# Fitting a nanobody to a clostridial HIT domain protein

How can a binder bury greasy side chains when charged ones sit right beside them? That was the problem posed by this site on a HIT domain-containing protein from Clostridia, where a short helix and nearby loops mix hydrocarbon surface with acids and lysines. All structures and binding outcomes here came from computation, and none was measured.

Target sequence: MDCIFCKIANGEIPSSKVYEDDKILAFNDLNPVAPYHILVIPKKHYASILDVPAEEMGIIADIHNAINTIAKEKGFDKTGFRIINNCGEDGGQEVKHIHYHVLAGKKLPNYEAEEK

Starting nanobody: QVQLQESGGGLVQAGGSLRLSCAGSGRTDSIFVMAWFRQAPGKEREFVSSIYLKSGGTVYRDSVKGRFTIARDNAANAVYLQMNSLKPEDTAVYYCAAFSKTEPSAYWGQGTQVTVSS

Backbone model:
């Protein structure tokens, strides 16, 4: 698979790993917007949340279990964090391999809709 | 379609330097990462370096850190790989790759040969 996140997941492209098991990889974002900015991906390629078959939705539970483990290890389970999954162009998805952003370590901004 | 053209390969003595170039053309507006991979005879293709075109963030294979530098020229849709302190184990065909936001597959150049002699 020529997908860049697939190459990161299989070790072809190095990453700053935070968590890894047989199904899930988490690694630090190169351009963090918070003291913790971690990307969490399945090793199997799904282009977006819309591309995960119903019978494979267990992978999403695995992602959230990994996030819980990371939060406890880093200590932001006590202070809070935000999980973001972007889907499609309007959602701001930049890589066509499903990924979750975990932001923590500071007070995060409230939602504000920006009208065009 | 994106087309990639590598240049700058050649024969060089160990300890020497080469600078590889990769020029991109076509519909490059969806490309967010450009990278170098290499393949020696009888070995699998391996990652060398990458650069995120928007942020300038770079990644290097451990064995080339401190010797190779990737740089970008976004106006020219080009990336460069400065290779210093070359070793015989750096001998390979070097491939440029471009990763798209809109397609799961990468675009690949035809490759340029780098040969490092003792």
């Amino acid at each position: 698979m020529d997908c860049i996140f697939c190459k990161i997941a299989n070790g072809e492209i190095p990453s700053s790993k935070v968590y890894e098991d047989d199904k899930i990889l988490a690694f630090n974002d190169l351009n963090p917007v918070a003291p913790y900015h971690i990307l969490v991906i399945p090793k199997k390629h799904y282009a977006s949340i819309l591309d995960v078959p119903a019978e494979e939705m267990g992978i999403i539970a695995d992602i959230h279990n990994a996030i819980n483990t990371i939060a406890k290890e880093k200590g932001f389970d006590k202070t809070g964090f935000r999980i973001i999954n972007n889907c499609g162009e309007d959602g701001g998805q930049e890589v066509k391999h499903i990924h979750y952003h975990v932001l923590a370590g500071k007070k995060l901004p409230n939602y504000e809709a920006e009208e065009k | 379609q994106v087309q990639l053209q590598e240049s700058g390969g050649g024969l060089v003595q160990a300890g020497g330097s080469l600078r590889l170039s990769c020029a991109g053309s076509g519909r490059t507006d969806s490309i967010f990462v450009m990278a170098w991979f290499r393949q020696a005879p009888g070995k699998e293709r391996e990652f060398v370096s990458s650069i995120y075109l928007k942020s300038g963030g770079t990644v290097y294979r451990d064995s080339v850190k401190g010797r190779f530098t990737i740089a970008r020229d976004n106006a020219a849709n080009a990336v460069y790989l400065q290779m210093n302190s070359l070793k015989p184990e750096d001998t390979a065909v070097y491939y440029c790759a471009a990763f798209s936001k809109t397609e799961p597959s990468a675009y690949w150049g035809q490759g340029t040969q780098v040969t490092v002699s003792s």

Numbering runs sequentially along each chain, without an antibody scheme. In the starting model, the nanobody's F32, V33 and F99 gathered around the target's helical I4. Its Y52 and V59 met target L30, framework residues F37 and F47 covered target I13, and W108 hydrogen-bonded to target D2. A script chose edits to the nanobody, and each mutant was compared with the baseline, the best design up to that point.

1. F32->N + S55->T + P104->F scored far below the starting design. Originally, F32 lay against target I4 and V95, S55 hydrogen-bonded to target N31, and the backbone of P104 bonded to that of target C3. The mutant had no reliable docked structure, so the contacts could not show which edit mattered.

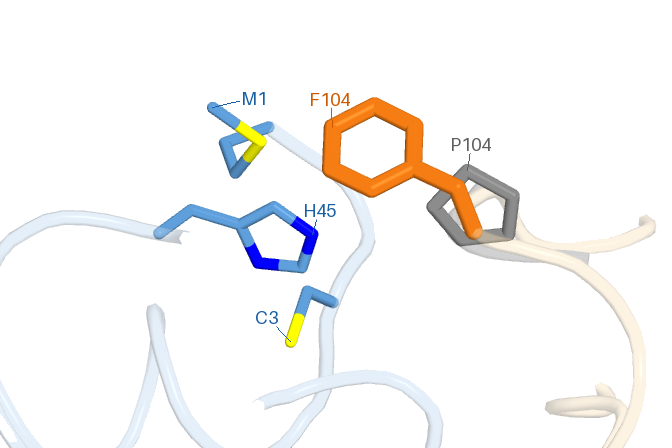
P104->F beside target M1, C3 and H45, with the old side chain gray, the new one orange and target residues blue. In every panel, a dashed line is a polar contact in that particular model; only those that persist from model to model count as bonds in the text.

2. F99->Q + P104->L brought a large predicted loss, and the nanobody could not be placed with confidence. The F99 ring in CDR3 had spanned target D2, C3, I4 and K7. Polar glutamine probably covered that surface poorly, though losing the rigid proline may also have loosened the loop.

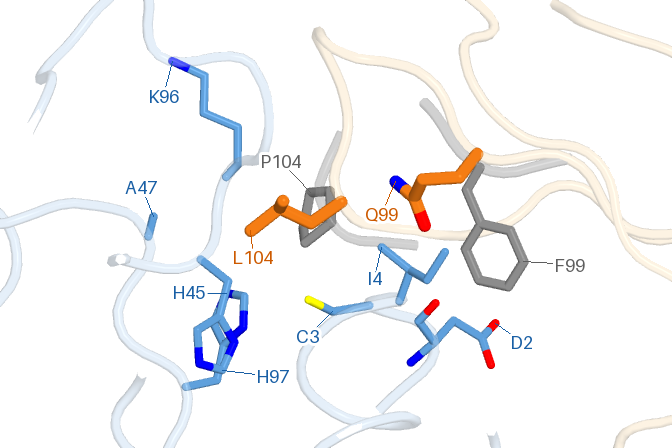
F99->Q + P104->L laid onto the earlier design's pose, near target D2, C3, I4, H45 and K96.

3. F32->H + S55->N underperformed in silico. Histidine kept the contact with target V95 but lost I4, while N55 preserved the hydrogen bond to target N31. Nanobody K54 gained a salt bridge to target E94, and R45 no longer crowded the like-charged target K7, yet these apparent benefits did not rescue the mutant.

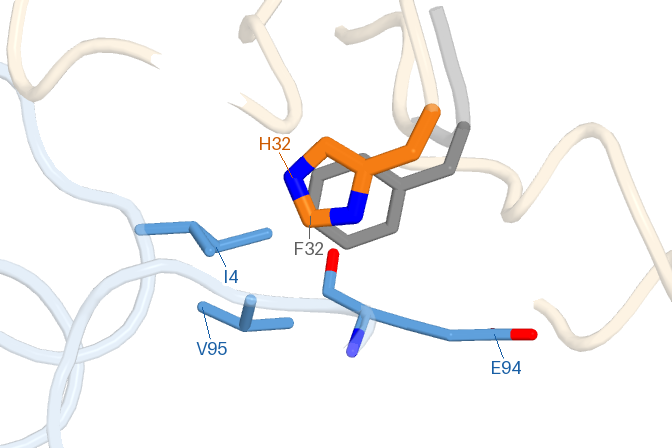
F32->H with target I4, E94 and V95.

4. Y52->I + S55->N + V59->T scored below the baseline. In CDR2, I52 still met target L30 and N55 still bonded to N31. T59, however, held only target P14, where valine had also reached L30. Thinner hydrophobic cover over that leucine was a plausible cost.

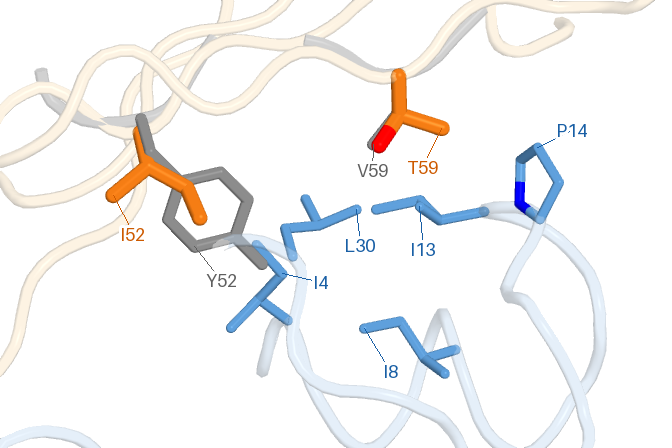
V59->T and Y52->I among target I4, I13, P14 and L30.

5. F32->Y + Y52->L was predicted to destabilize the complex. Y32 retained target I4 and V95, and the backbone of nanobody A106 gained a hydrogen bond to target D2. But L52 only grazed target L30 and N31, whereas tyrosine had rested against L30, hinting that position 52 needed a larger side chain.

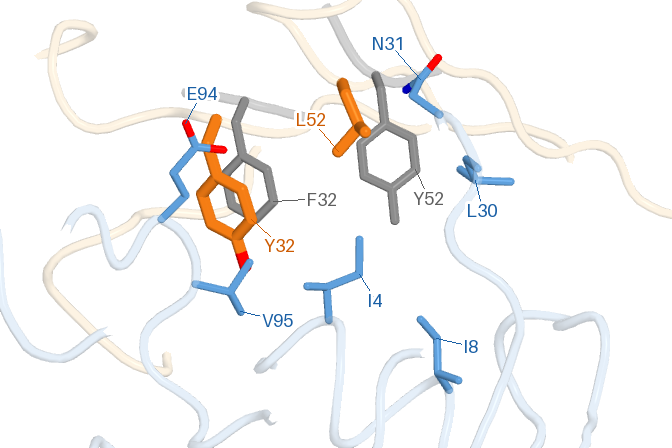
F32->Y and Y52->L near target I4, L30, N31 and V95.

6. Y52->W + S105->D outperformed the starting design in silico and became the baseline. Tryptophan stretched beyond target L30 to I4 and V95, joining separate hydrophobic side chains under one broad ring system, which probably helped. D105 made closer contact with target D2 than serine had, although this put two negative charges together. The like-charge pairing of nanobody R45 and target K7 disappeared.

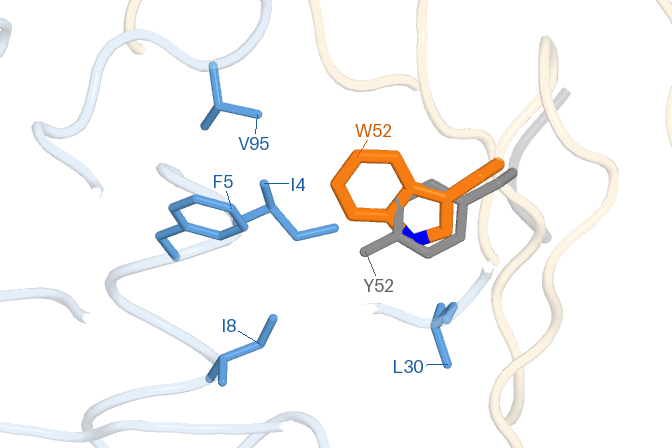
Y52->W with target I4, F5, L30 and V95.

7. K54->E + G57->T + F99->P scored far below the new baseline, with no dependable pose. K54 had formed a salt bridge with target E94, which glutamate would be expected to repel. Proline removed the ring over target D2, I4 and K7, and threonine added bulk where glycine had made no lasting contact. Any of these could have contributed.

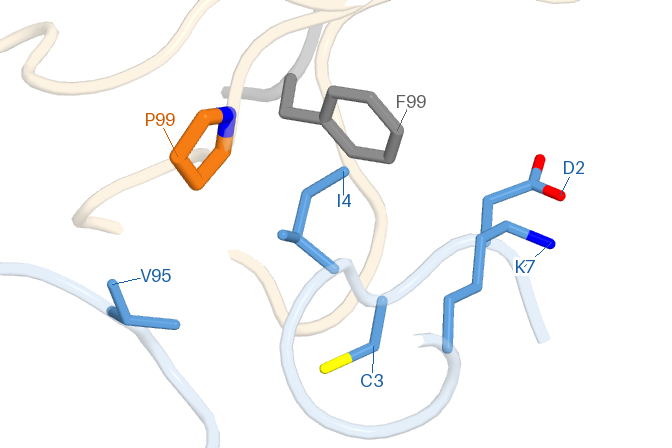
F99->P beside target D2, C3, I4 and K7.

8. S55->Q + P104->Y left the prediction essentially unchanged, and the baseline stayed. Glutamine rested against target N31 as serine had. Tyrosine settled against target M1 and H45, where proline had only skimmed the start of the target chain. Proline was evidently dispensable here, but the added contact brought no net gain.

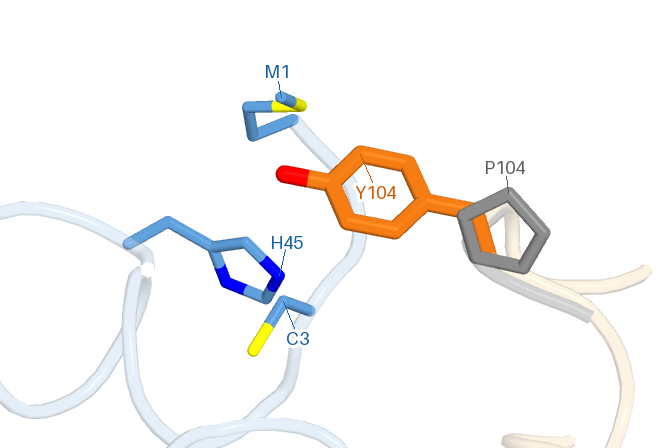
P104->Y with target M1, C3 and H45.

9. F32->Y + F99->L underperformed by a wide margin in silico and gave no trustworthy pose. Y32 had docked in mutant 5, so suspicion fell on L99. Leucine is hydrophobic but lacks the flat face that phenylalanine had laid across target D2, I4 and K7.

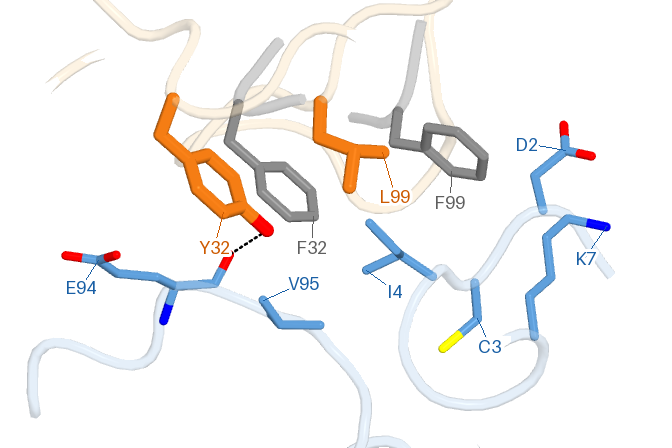
F32->Y and F99->L around target D2, I4, K7 and V95.

10. G57->A + K101->R + T102->D delivered a predicted gain, and all three edits were carried forward. Alanine's methyl group reached target L30, where glycine had offered no steady contact. Arginine kept lysine's contact with target E94 and added a salt bridge, while D102 brushed target K96. Nanobody D105 also shed its charge conflict with target D2. The credit could not be divided among the edits.

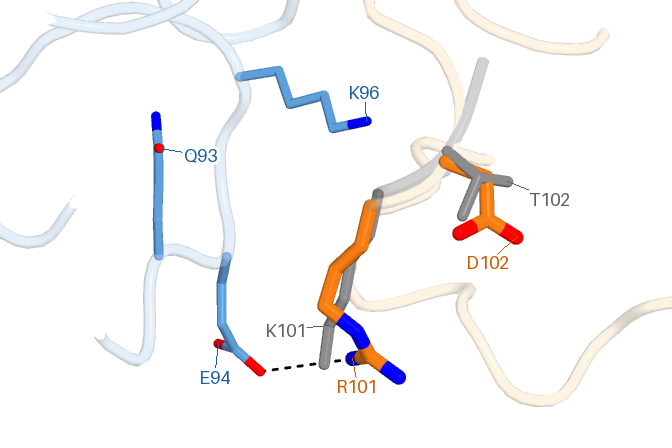
K101->R and T102->D facing target Q93, E94 and K96.

11. S55->T + R101->Y produced a predicted loss. T55 maintained the hydrogen bond to target N31. Y101 still lay against target E94 and made a backbone hydrogen bond to K96, but a neutral ring could not keep the salt bridge, the likeliest source of the loss.

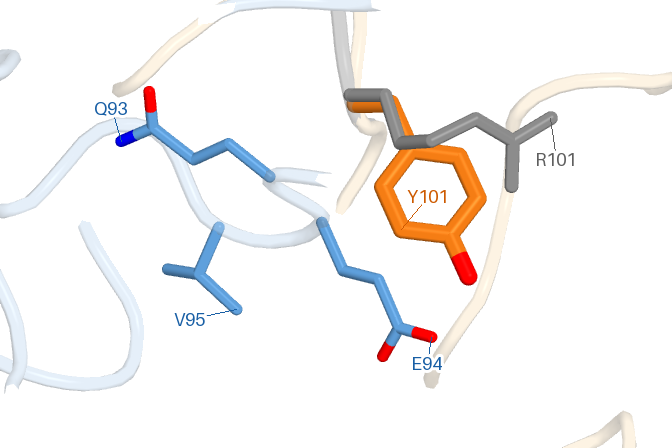
R101->Y with target Q93, E94 and V95.

12. F99->I + D105->Y scored far below the baseline and could not be docked convincingly. F99 had covered target C3, I4 and K7, and D105 had hydrogen-bonded to the backbone of target D2. Both were replaced at once, but the result matched every earlier mutant lacking an aromatic residue at 99.

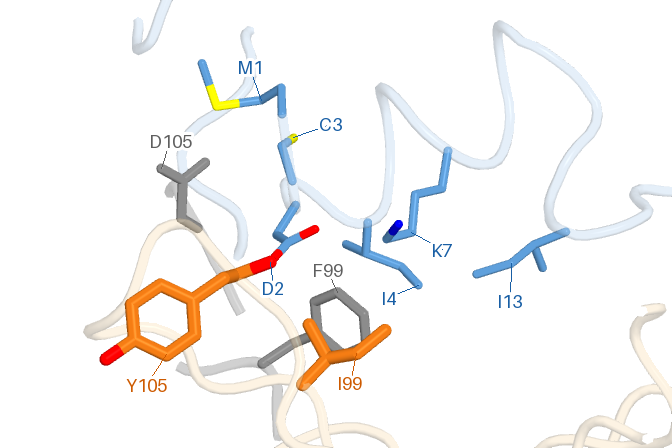
F99->I and D105->Y near target M1, D2, C3, I4 and K7.

13. V33->M + D105->A was predicted to destabilize the complex. Methionine touched target I4 as valine had, reaching nothing new for its extra length. Alanine lost the hydrogen bond to the target D2 backbone and kept only a faint contact. Either edit may have hurt, despite nanobody P104 gaining contact with target K96.

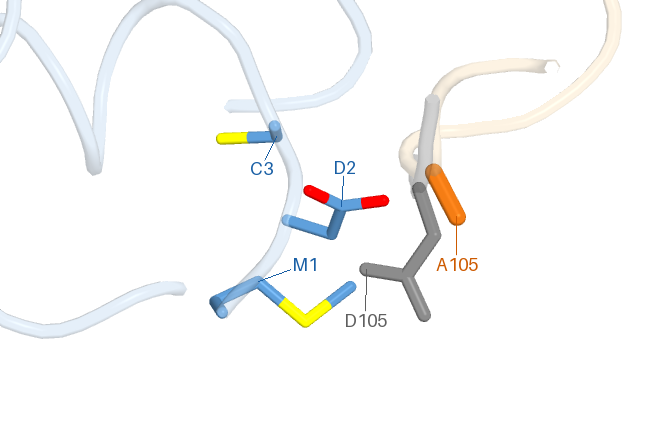
D105->A beside target M1, D2 and C3.

14. S55->Q + A57->L + V59->A led to a large predicted loss. L57 reached target L30 and N31, but Q55 lost serine's hydrogen bond to N31, and A59 let go of target P14 and L30. The salt bridge from nanobody R101 to target E94 also vanished. Since Q55 had been tolerated in mutant 8, the redistribution of bulk between 57 and 59 looked the likelier cause.

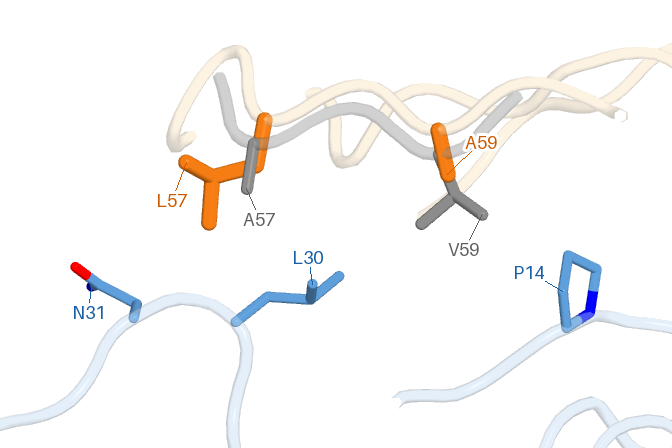
A57->L and V59->A with target P14, L30 and N31.

15. F32->Y + S55->G scored about level with the baseline, which was retained. Tyrosine reproduced phenylalanine's contacts with target I4, E94 and V95. Glycine gave up the hydrogen bond to target N31 at no evident cost, suggesting that this bond contributed little.

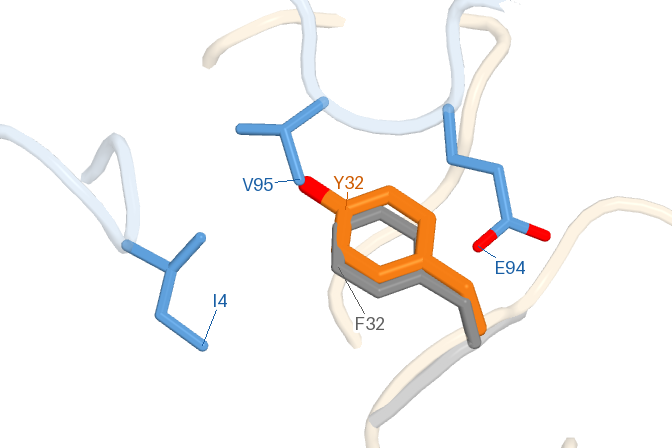
F32->Y against target I4, E94 and V95.

16. V33->A + F99->W was predicted to stabilize the complex, and the pair entered the baseline. Tryptophan kept target C3, I4 and K7 and added a hydrogen bond to the D2 backbone, something phenylalanine's ring cannot donate. A33 drew back from target I4, while nanobody W52 reached target F5 and renewed its contact with V95. The smaller residue may have made room for the tryptophans, though neither edit was tested alone.

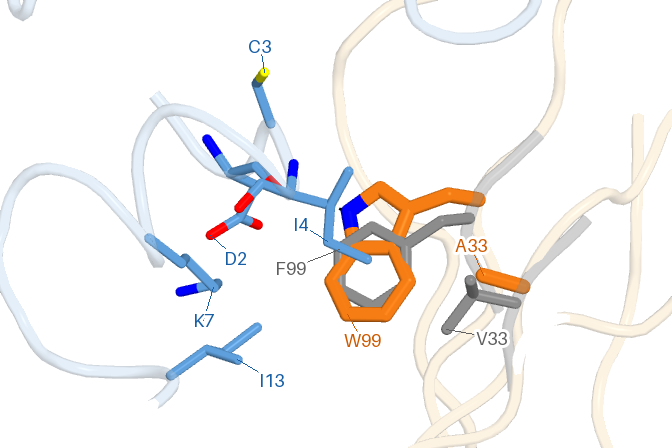
F99->W and V33->A around target D2, C3, I4 and K7.

17. F32->N + D102->Q made no appreciable difference in silico and was not kept. Asparagine exchanged the ring's contacts with target I4, E94 and V95 for a hydrogen bond to the E94 backbone. Q102 lost the backbone hydrogen bond to target K96, and nanobody R101 lost its salt bridge. The contacts did not explain the even result, which cautioned against treating that bridge as essential.

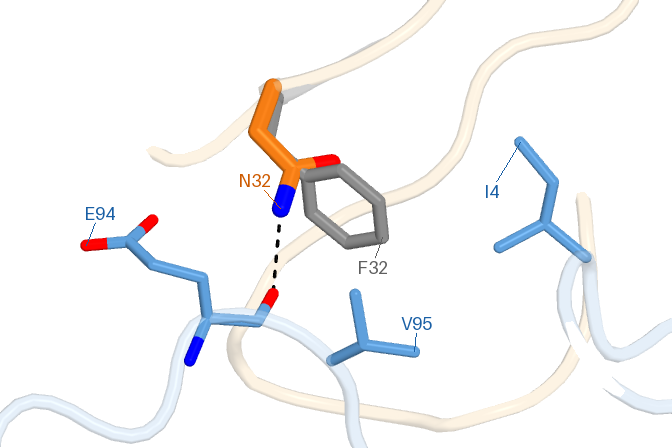
F32->N with target I4, E94 and V95.

18. S55->K + D105->Q scored on a par with the baseline, which again stood. Lysine took over serine's contact with target N31. Glutamine only brushed target M1 and D2, so aspartate's hydrogen bond to the D2 backbone appeared dispensable in this setting.

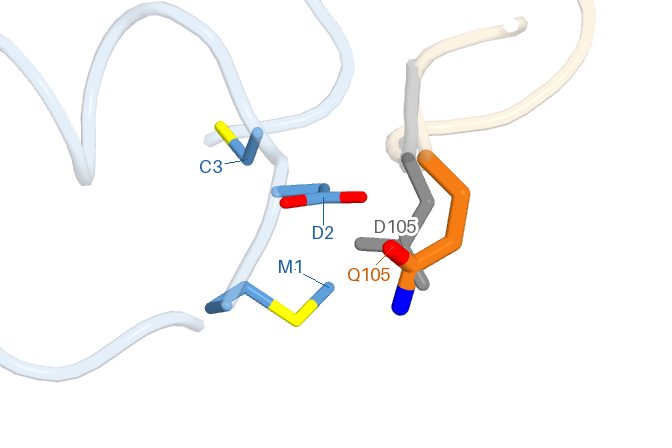
D105->Q near target M1, D2 and C3.

19. A33->I + D105->K underperformed the baseline in silico. Isoleucine restored contact with target I4, but nanobody W52 lost both I4 and F5. K105 dropped the backbone hydrogen bond and formed no salt bridge with target D2, despite its opposite charge. Because losing that bond had been tolerated in mutant 18, crowding at 33 was the more persuasive explanation.

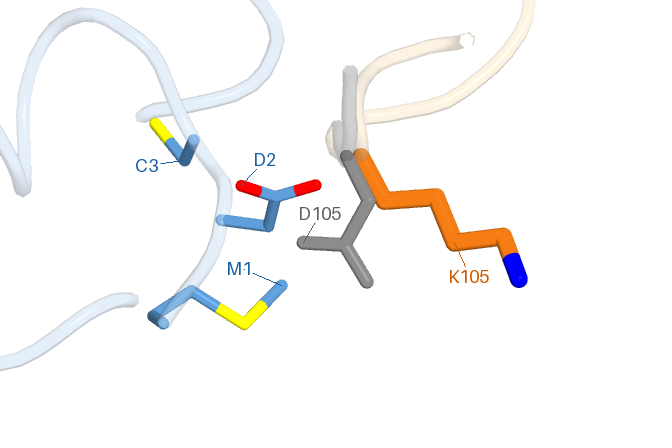
D105->K beside target M1, D2 and C3.

The best design overall was mutant 16, which scored far above the start and had a confidently modelled interface. It carried V33->A + Y52->W + G57->A + F99->W + K101->R + T102->D + S105->D.

Final nanobody: QVQLQESGGGLVQAGGSLRLSCAGSGRTDSIFAMAWFRQAPGKEREFVSSIWLKSGATVYRDSVKGRFTIARDNAANAVYLQMNSLKPEDTAVYYCAAWSRDEPDAYWGQGTQVTVSS

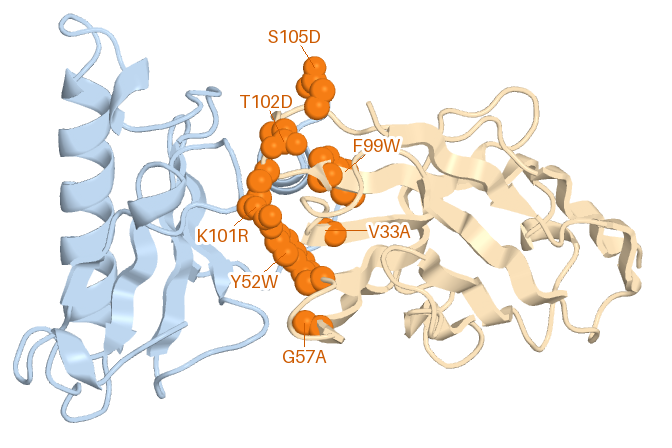
The final complex, with the target pale blue, the nanobody pale orange and side chains that differ from the start as orange spheres.

So what did this target want? The predictions favored broad aromatic cover around its I4, with nanobody W99 spanning target C3, I4 and K7, and W52 linking target I4, F5, L30 and V95. They favored alanine at nanobody positions 33 and 57, and valine at 59 over target P14 and L30. The unedited framework completed the surface, with F37 and F47 around target I13 and W108 at target D2.

At the polar rim, the models leaned toward R101 facing target E94, with D102 near target K96 and D105 at the target D2 backbone, although glutamine was tolerated at either aspartate. Nanobody positions 32, 55 and 104 accepted quite different residues in some combinations.

The predictions argued most strongly against a non-aromatic residue at 99. They also disfavored aliphatic residues at 52, bulk at 33 or 57, and replacing V59. Because edits always came in groups, these preferences remain inferences about predicted binding.